This site poses a mixed chemical problem: a binder must cover a few hydrophobic side chains while satisfying the charged and polar groups around them, on an acidic helix and a lysine-bearing strand. The target is a BFN domain-containing protein from a Marinimicrobia bacterium, and the binder is a nanobody. All structures and binding effects here are predicted by computation, not measured.

Target sequence: MKLVDIKKISHDPRSKGYLVTLKSFEDSHSIDILVGTKDAKQISLAKEGINLPRPSTHDLLLNIVDSFDIKIKKIIITDYKSSTYYSKIVLYNTSMGEIQVDCRPSDGMIISLKSEAPIYISENLFNILSIDDTPPYKVSQNIQVESTSSLKKLNKELGEAIIAEEYEIAARLRDEISALSKKSIKK

Starting nanobody: QVQLVESGGGSVQAGGSLRLSCAASGSIISKYSMGWYRQAPGKQRELVAAISRFGTKRYADFVKGRFTISRDNAKNTVYLQMNSLKPEDTAVYYCKASTLVVRSPFGTGDYWGQGTQVTVSS

Backbone model:
């Protein structure tokens, strides 16, 4: 399975929806998943850490899961059939063990962002659908890439820490990435 | 990394009351579900009370309305008010902070305090 991060959300005028870019931690490949406007808004709010005064449906779902001592292990985007993406939420608790629950990728992405659960894509699906997301460079290479290079390095180290199950290191790297991303946005 | 320090334990006569506190540092407790657990000698550690990030409270059956969990996010502290104490409540009480993820890629999982002794005499 390929570990991915939610990189960005872009409007797609042709489909009148939004593309959520999921980027591999291991290489420069990515996959775009089309979502509706309502789901894109919820993903954006979750990605920015914006909490509204009243709980959203996803906040309610997470509180129910938490209240019954159920943990989230990961989200897996498993399949693409008939123009529809399929995914699963992998849950665990001591009494029931592990179970997998069907969900839409948009809901899985929101749950991942709000709970910090990792997102994976099946290897076969990623190999079929992914593209090389290396940005083109201009001829003149005197641009300011320091922040972008630092973020890219830190995201690679974060992916390595998650794969190695070094979760304290992963937590420190995530906090560092968040702080650096805020500086980059202000520029 | 959150660090948890329990206080408020001690010795009390049966029928008495104690208020346990769990002060957190290094992180904001609003990010965590918080809980109180206890362990008596020769027994397994067991849940006493928990409070979710959204304020939903849960109690073990043996509590029977005698204990109340609460959180004060401004003081970064969780409390356990323990009333009508019984000798069988004698144990080391531990504070726990946990995330929703079994293996959080952004955390080391559950965090525990060192515990505080509660002793209830007949």
């Amino acid at each position: 399975m390929k570990l991915v991060d939610i990189k960005k959300i872009s409007h797609d005028p042709r489909s009148k929806g939004y593309l959520v870019t999921l980027k591999s931690f291991e290489d420069s490949h990515s996959i775009d998943i089309l979502v509706g406007t309502k789901d894109a808004k919820q993903i954006s709010l979750a990605k920015e850490g914006i909490n509204l005064p009243r709980p959203s449906t996803h906040d309610l779902l997470l509180n129910i899961v938490d209240s019954f001592d159920i943990k989230i292990k990961k989200i897996i985007i498993t399949d693409y059939k008939s123009s529809t993406y399929y995914s699963k939420i992998v849950l665990y608790n001591t009494s029931m063990g592990e179970i997998q629950v069907d969900c839409r990728p948009s809901d899985g992405m929101i749950i991942s962002l709000k709970s910090e659960a990792p997102i994976y894509i099946s290897e076969n699906l990623f190999n079929i659908l992914s593209i090389d997301d290396t940005p083109p460079y201009k001829v003149s290479q005197n641009i300011q890439v320091e922040s972008t290079s630092s973020l890219k390095k830190l995201n690679k180290e974060l992916g390595e820490a998650i794969i190695a199950e070094e979760y304290e290191i992963a937590a420190r790297l995530r906090d560092e990435i968040s702080a650096l991303s805020k500086k980059s946005i202000k520029k | 990394q959150v660090q948890l320090v329990e206080s408020g334990g001690g010795s009390v006569q049966a029928g008495g009351s104690l208020r346990l506190s769990c002060a957190a540092s290094g992180s904001i407790i609003s990010k965590y579900s918080m809980g109180w657990y206890r362990q008596a000698p020769g027994k397994q550690r067991e849940l006493v009370a928990a409070i979710s990030r959204f304020g939903t409270k849960r109690y073990a059956d043996f509590v029977k309305g005698r204990f109340t969990i609460s959180r004060d996010n401004a003081k970064n502290t969780v409390y356990l008010q323990m009333n009508s104490l019984k000798p069988e409540d004698t144990a080391v009480y531990y504070c726990k902070a946990s995330t929703l993820v079994v293996r959080s890629p952004f955390g080391t999982g559950d965090y525990w305090g060192q515990g505080t002794q509660v002793t209830v005499s007949s």

Residues are numbered sequentially along each chain, not by an antibody scheme. CDR1, CDR2 and CDR3 are the nanobody's binding loops.

## Mutant 1

Q: What does Ser52→Val in CDR2 do to the starting design?

A: The modelled interface deteriorates. Binder Ser52 hydrogen-bonds to target Asn63, and valine has no hydroxyl to do so. That may be the cause, though the mutant cannot be placed reliably.

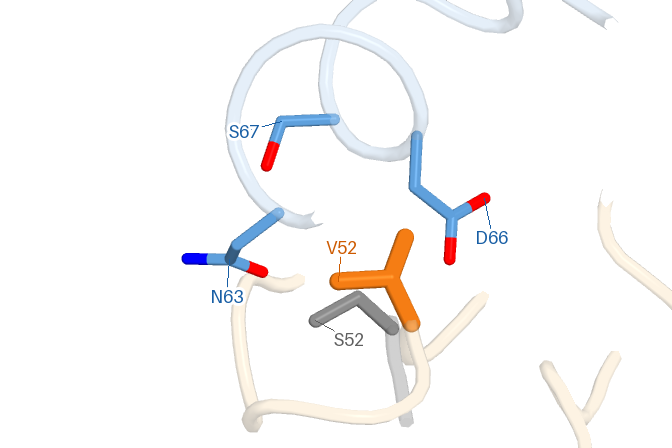
Ser52→Val near target Asn63, Asp66 and Ser67, with the old side chain gray, the new one orange and target residues blue. These views use one predicted model apiece and draw its polar contacts as dashes; the text goes by what most predictions agree on, which may be fewer bonds.

## Mutant 2

Q: How does Thr56→Tyr in CDR2 fare with Leu100→Asn and Gly107→Ser in CDR3?

A: The modelled interface deteriorates sharply, leaving no dependable pose. Binder Thr56 hydrogen-bonds to target Asn63, Leu100 rests against target Leu62, Asp66 and Ser115, and Gly107 has no steady partner. Polar asparagine probably fills leucine's place poorly, but any of the replacements could contribute.

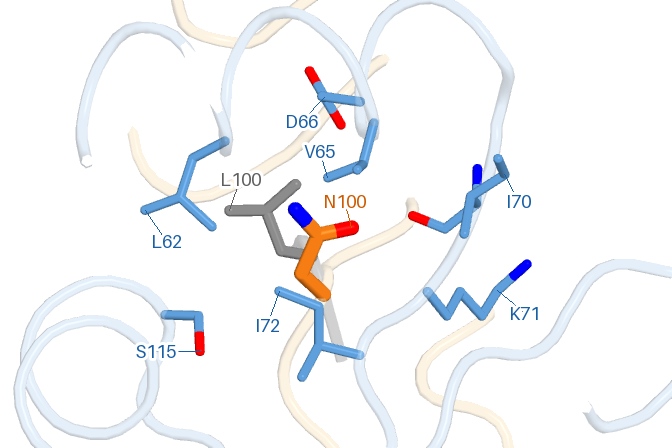
Leu100→Asn among target Leu62, Asp66, Ile72 and Ser115.

## Mutant 3

Q: What follows from Arg53→Tyr and Thr56→Arg, both in CDR2?

A: A large deterioration of the modelled interface, with the nanobody's position uncertain. Binder Arg53 only grazes target Leu62, Asp66 and Lys114. At position 56, a long arginine may be unable to reproduce threonine's hydrogen bond to target Asn63.

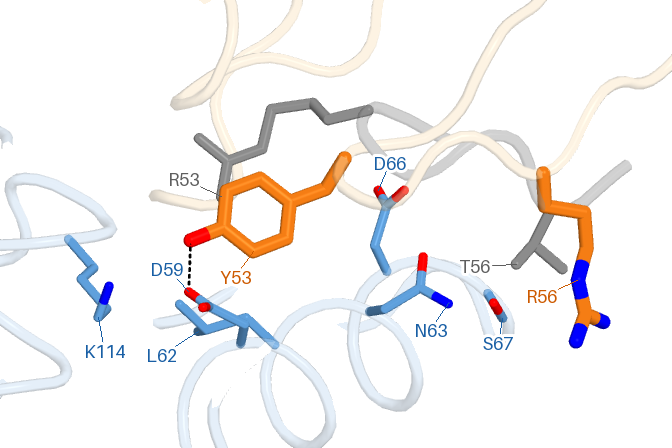
Arg53→Tyr and Thr56→Arg near target Leu62, Asn63, Asp66 and Lys114.

## Mutant 4

Q: What if Phe54→Pro and Arg58→Val in CDR2 accompany Leu100→Thr?

A: The modelled interface deteriorates greatly, and no clear pose emerges. Binder Phe54 lies against target Asp59 and Asn63, while Arg58 just brushes target Ser67 and Asp69. Smaller side chains at 54 and 100 plausibly cover less of the helix, and proline may distort CDR2.

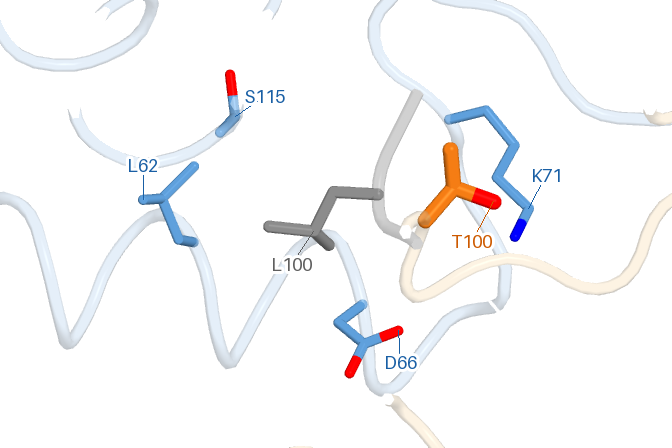
Leu100→Thr, overlaid on the earlier pose, with target Leu62, Asp66, Lys71 and Ser115.

## Mutant 5

Q: How do Phe54→Asn and Leu100→Val compare with the running best?

A: The modelled interface deteriorates severely, so the starting design remains the running best. The new contacts cannot be trusted, but both replacements shrink side chains that cover the target helix. Valine is hydrophobic, yet may be too short to pack well against target Leu62.

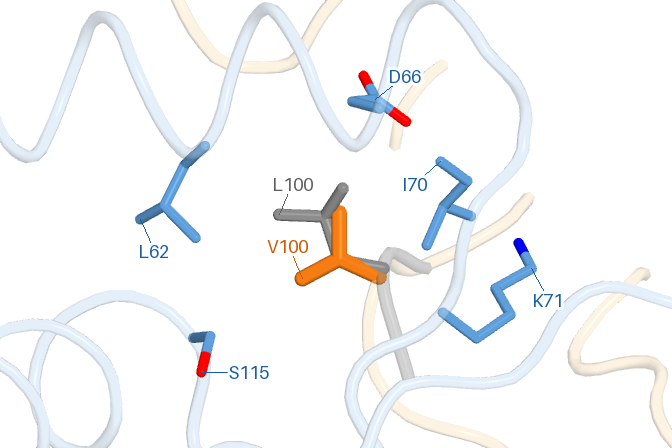
Leu100→Val near target Leu62, Asp66 and Ser115.

## Mutant 6

Q: What comes of Ser33→Arg in CDR1 with Thr99→Pro and Leu100→Trp in CDR3?

A: The modelled interface improves, and this mutant becomes the running best. Binder Ser33 scarcely reaches target Asp66, whereas Arg33 hydrogen-bonds to its backbone, forms a salt bridge with target Asp69 and lies against both. Binder Trp100 keeps leucine's contacts, including a backbone hydrogen bond with target Ile72, and now packs against that residue too. Binder Arg53 also gains a salt bridge to target Asp66.

In exchange, binder position 99 loses a backbone hydrogen bond to target Lys71, Val102 loses one to target Ile72, and Val101 leaves target Ser115. Charge pairing and a broader ring probably outweigh these losses, though no single replacement can be credited.

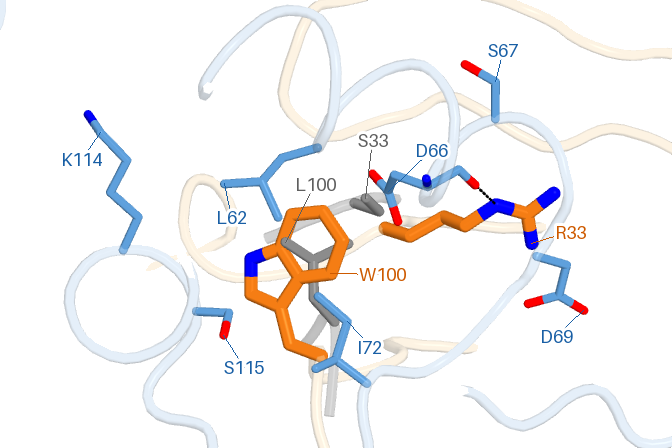
Leu100→Trp and Ser33→Arg with target Leu62, Asp66, Asp69, Ile72 and Ser115.

## Mutant 7

Q: What happens when Ser98→Arg and Pro105→Glu are added in CDR3?

A: The modelled interface deteriorates steeply, with no settled pose. Binder Ser98 lightly touches target Lys71, which might repel an arginine. Binder Pro105 sits against target Pro118, a nonpolar contact that glutamate may suit poorly.

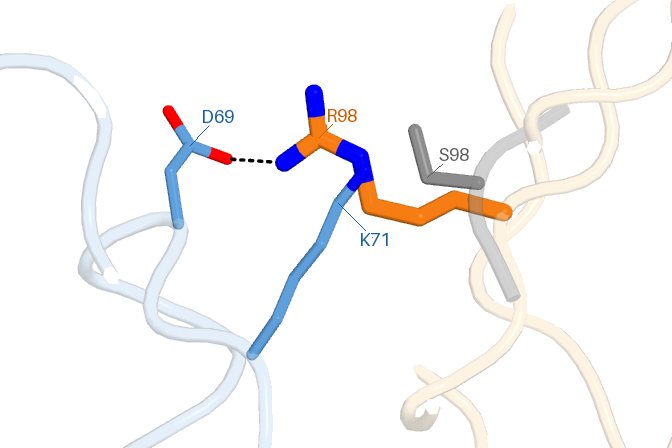
Ser98→Arg beside target Asp69 and Lys71.

## Mutant 8

Q: How does Ser52→Lys fare alone?

A: The modelled interface deteriorates sharply, and the placement becomes unreliable. In the running best, binder Ser52 hydrogen-bonds to target Asn63 and nestles against target Asp66. Since both valine and lysine do worse, a small hydroxyl seems to fit here better than bulk or positive charge.

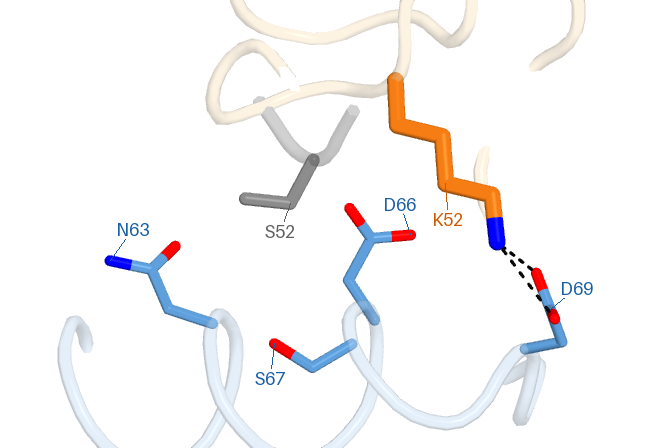
Ser52→Lys near target Asn63, Asp66, Ser67 and Asp69.

## Mutant 9

Q: What is the effect of Arg33→His in CDR1?

A: The modelled interface deteriorates greatly. No firm pose is available, but histidine, shorter and mostly neutral, probably cannot both reach the backbone of target Asp66 and pair with target Asp69. This lone replacement shows that the running best depends on Arg33.

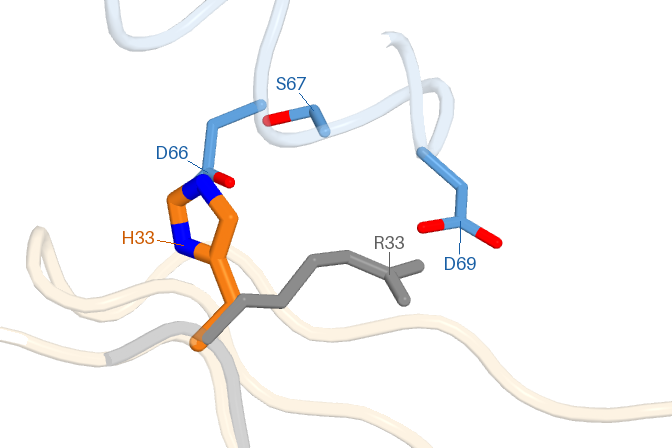
Arg33→His, overlaid on the earlier pose, with target Asp66, Ser67 and Asp69.

## Mutant 10

Q: Where do Thr56→Lys in CDR2 and Val101→Phe in CDR3 lead?

A: To a severe deterioration of the modelled interface and a doubtful pose. Lysine removes the threonine that hydrogen-bonds to target Asn63, and phenylalanine may be too large where valine meets target Ala117. Their effects cannot be separated.

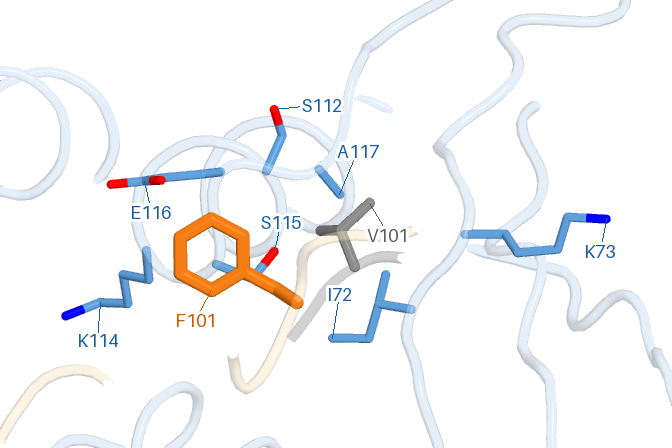
Val101→Phe, overlaid on the earlier pose, near target Ile72, Ser115 and Ala117.

## Mutant 11

Q: What about Arg33→Asn, Phe54→Asn and Arg58→Gln together?

A: The modelled interface deteriorates heavily, and the new contacts are uncertain. Neutral asparagine cannot keep Arg33's salt bridge to target Asp69, and probably cannot match Phe54's coverage of target Asp59, Leu62 and Asn63. Binder Arg58 only skims target Ser67.

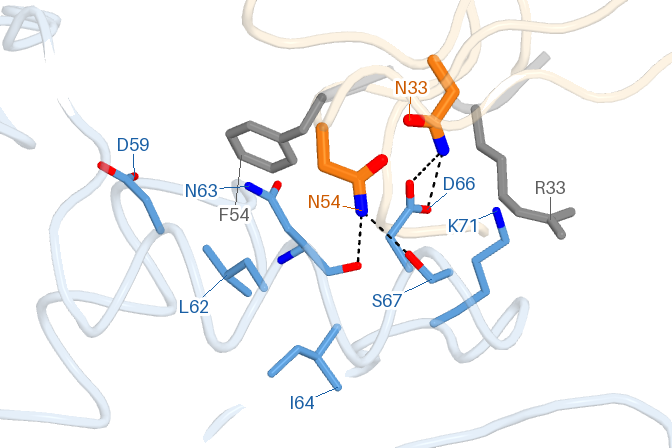
Phe54→Asn and Arg33→Asn near target Asp59, Leu62, Asn63 and Asp66.

## Mutant 12

Q: How does the design respond to Arg33→Gly with Asp110→Tyr in CDR3?

A: Its modelled interface deteriorates sharply, without a credible pose. Each replacement removes a salt bridge partner: binder Arg33 pairs with target Asp69, and binder Asp110 with target Lys71. Losing arginine could suffice, so the share of Asp110 is unknown.

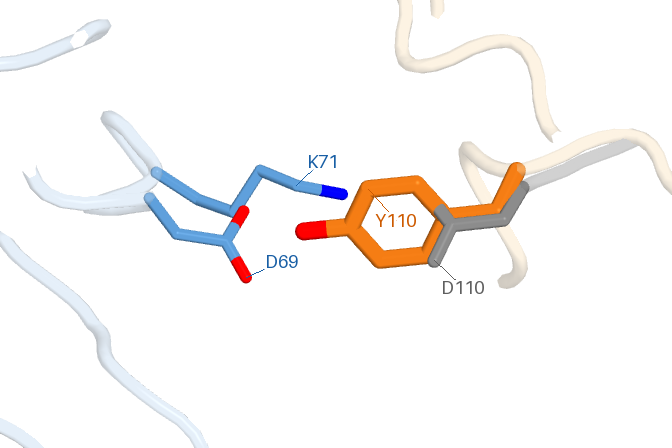
Asp110→Tyr, overlaid on the earlier pose, beside target Asp69 and Lys71.

## Mutant 13

Q: What does Val102→Pro do in CDR3?

A: The modelled interface improves greatly, giving a new running best. Valine contacts target Lys71, while proline lies against both Lys71 and Lys73 of that strand. Binder Arg53 also settles against target Asp66.

The ring plausibly suits the lysines' hydrocarbon stems and stiffens the loop. Proline cannot donate a backbone hydrogen bond, but that may cost little, since this position's bond to target Ile72 is already absent in mutant 6.

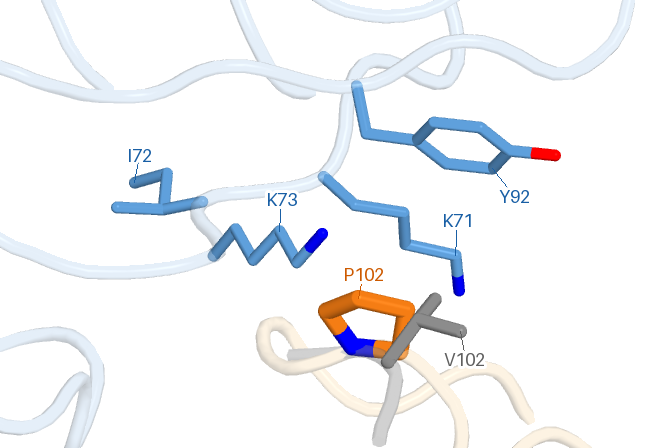
Val102→Pro, with the old binder overlaid on the new pose, near target Lys71, Ile72, Lys73 and Tyr92.

## Mutant 14

Q: And Pro105→Met, further along CDR3?

A: The modelled interface deteriorates. In the running best, binder Pro105 now rests on target Ile162 and Tyr167 and shares a backbone hydrogen bond with target Ala171. Methionine merely grazes target Glu165, and binder Phe106 leaves target Leu3 and Pro118. Proline may hold the loop in shape, and a new salt bridge from binder Lys96 to target Asp69 apparently does not compensate.

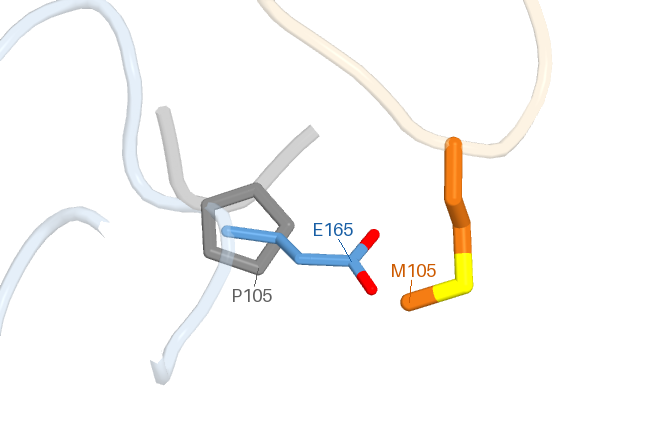
Pro105→Met, with the old binder overlaid on the new pose, near target Glu165.

## Mutant 15

Q: What results from Arg53→Lys in CDR2?

A: The modelled interface deteriorates severely, leaving the pose unresolved. Binder Arg53 engages target Asp66 through a salt bridge, a backbone hydrogen bond and packing. Lysine keeps the charge, which suggests that arginine's reach and flat guanidinium group matter too.

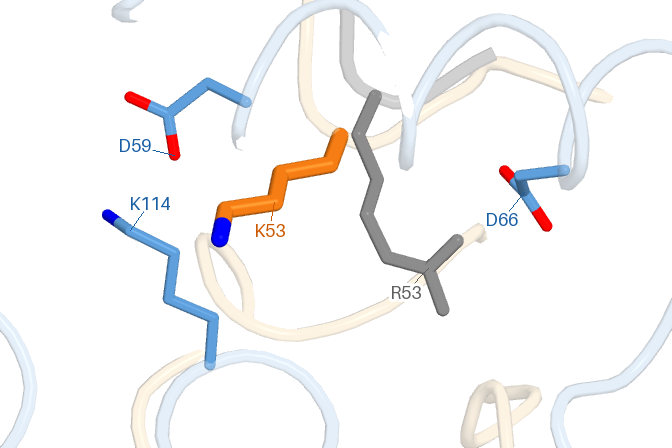
Arg53→Lys near target Asp59, Asp66 and Lys114.

## Mutant 16

Q: How does Arg58→Lys fare in the same loop?

A: The modelled interface deteriorates. Arginine makes only glancing contact with target Ser67, and lysine has no steady partner. So small a difference does not explain the result.

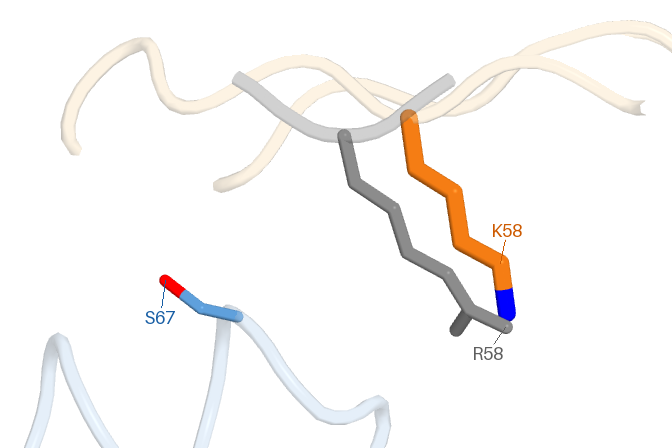
Arg58→Lys near target Ser67.

## Mutant 17

Q: What do Phe54→Met in CDR2 and Phe106→Asn in CDR3 do together?

A: The modelled interface improves, and both are kept. Binder Met54 retains target Asp59 and Asn63 while trading target Leu62 for Pro55, perhaps because a flexible nonpolar chain adapts well to this surface. Binder Asn106 gives up phenylalanine's contacts with target Leu3, Pro118, Ile162 and Arg174, and may be comfortable facing water.

Elsewhere, binder Trp100 reaches target Val65, and binder Lys31 and Arg103 form salt bridges with target Asp175 and Glu168, respectively. Either replacement, or both, could underlie the gain.

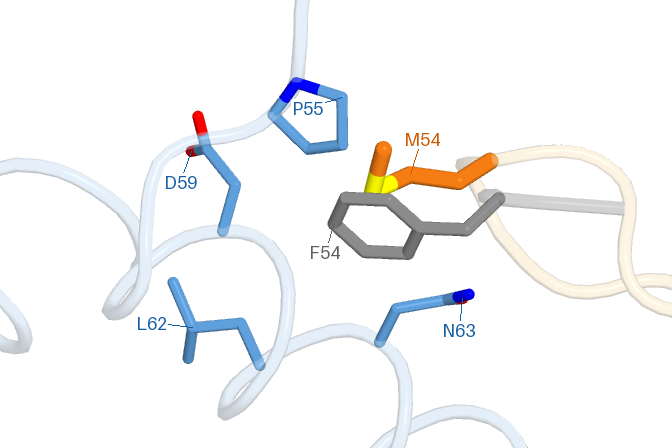
Phe54→Met with target Pro55, Asp59, Leu62 and Asn63.

## The resulting design

Mutant 17 is the overall best, with a modelled interface greatly improved over the start. It carries Ser33→Arg, Phe54→Met, Thr99→Pro, Leu100→Trp, Val102→Pro and Phe106→Asn.

Final sequence: QVQLVESGGGSVQAGGSLRLSCAASGSIISKYRMGWYRQAPGKQRELVAAISRMGTKRYADFVKGRFTISRDNAKNTVYLQMNSLKPEDTAVYYCKASPWVPRSPNGTGDYWGQGTQVTVSS

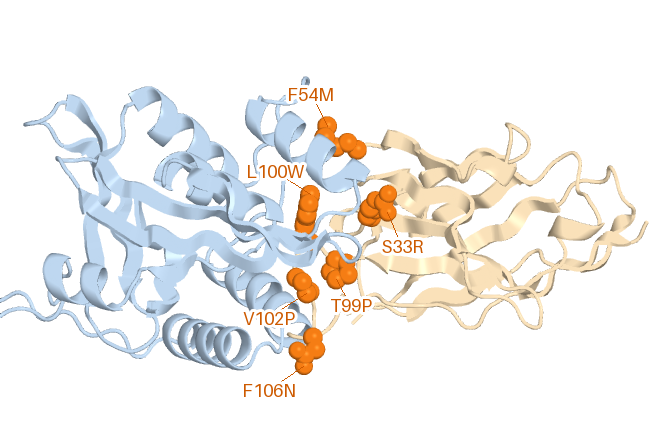
The final complex, with the target pale blue, the binder pale orange and side chains that differ from the start as orange spheres.

Along the acidic helix and adjoining loop, the predictions favor arginines at binder positions 33 and 53, facing target Asp69 and Asp66, and small hydroxyl side chains at 52 and 56, facing target Asn63. They also favor substantial nonpolar side chains over the helix, as in binder Met54 and Trp100, although positions 54, 56 and 100 are tested only in combinations.

At the strand, they favor binder Pro102 against target Lys71 and Lys73, alongside Trp100's backbone bond to target Ile72 and Asp110's salt bridge to target Lys71. Binder Pro105 and Arg58 are also worth keeping, the latter for unclear reasons.

The replacements to avoid in the binder are bulkier residues at 52, probably long ones at 56 and small or polar ones at 54 and 100, and substitutes for the arginines at 33 and 53, where even a conservative exchange is predicted to cost a great deal.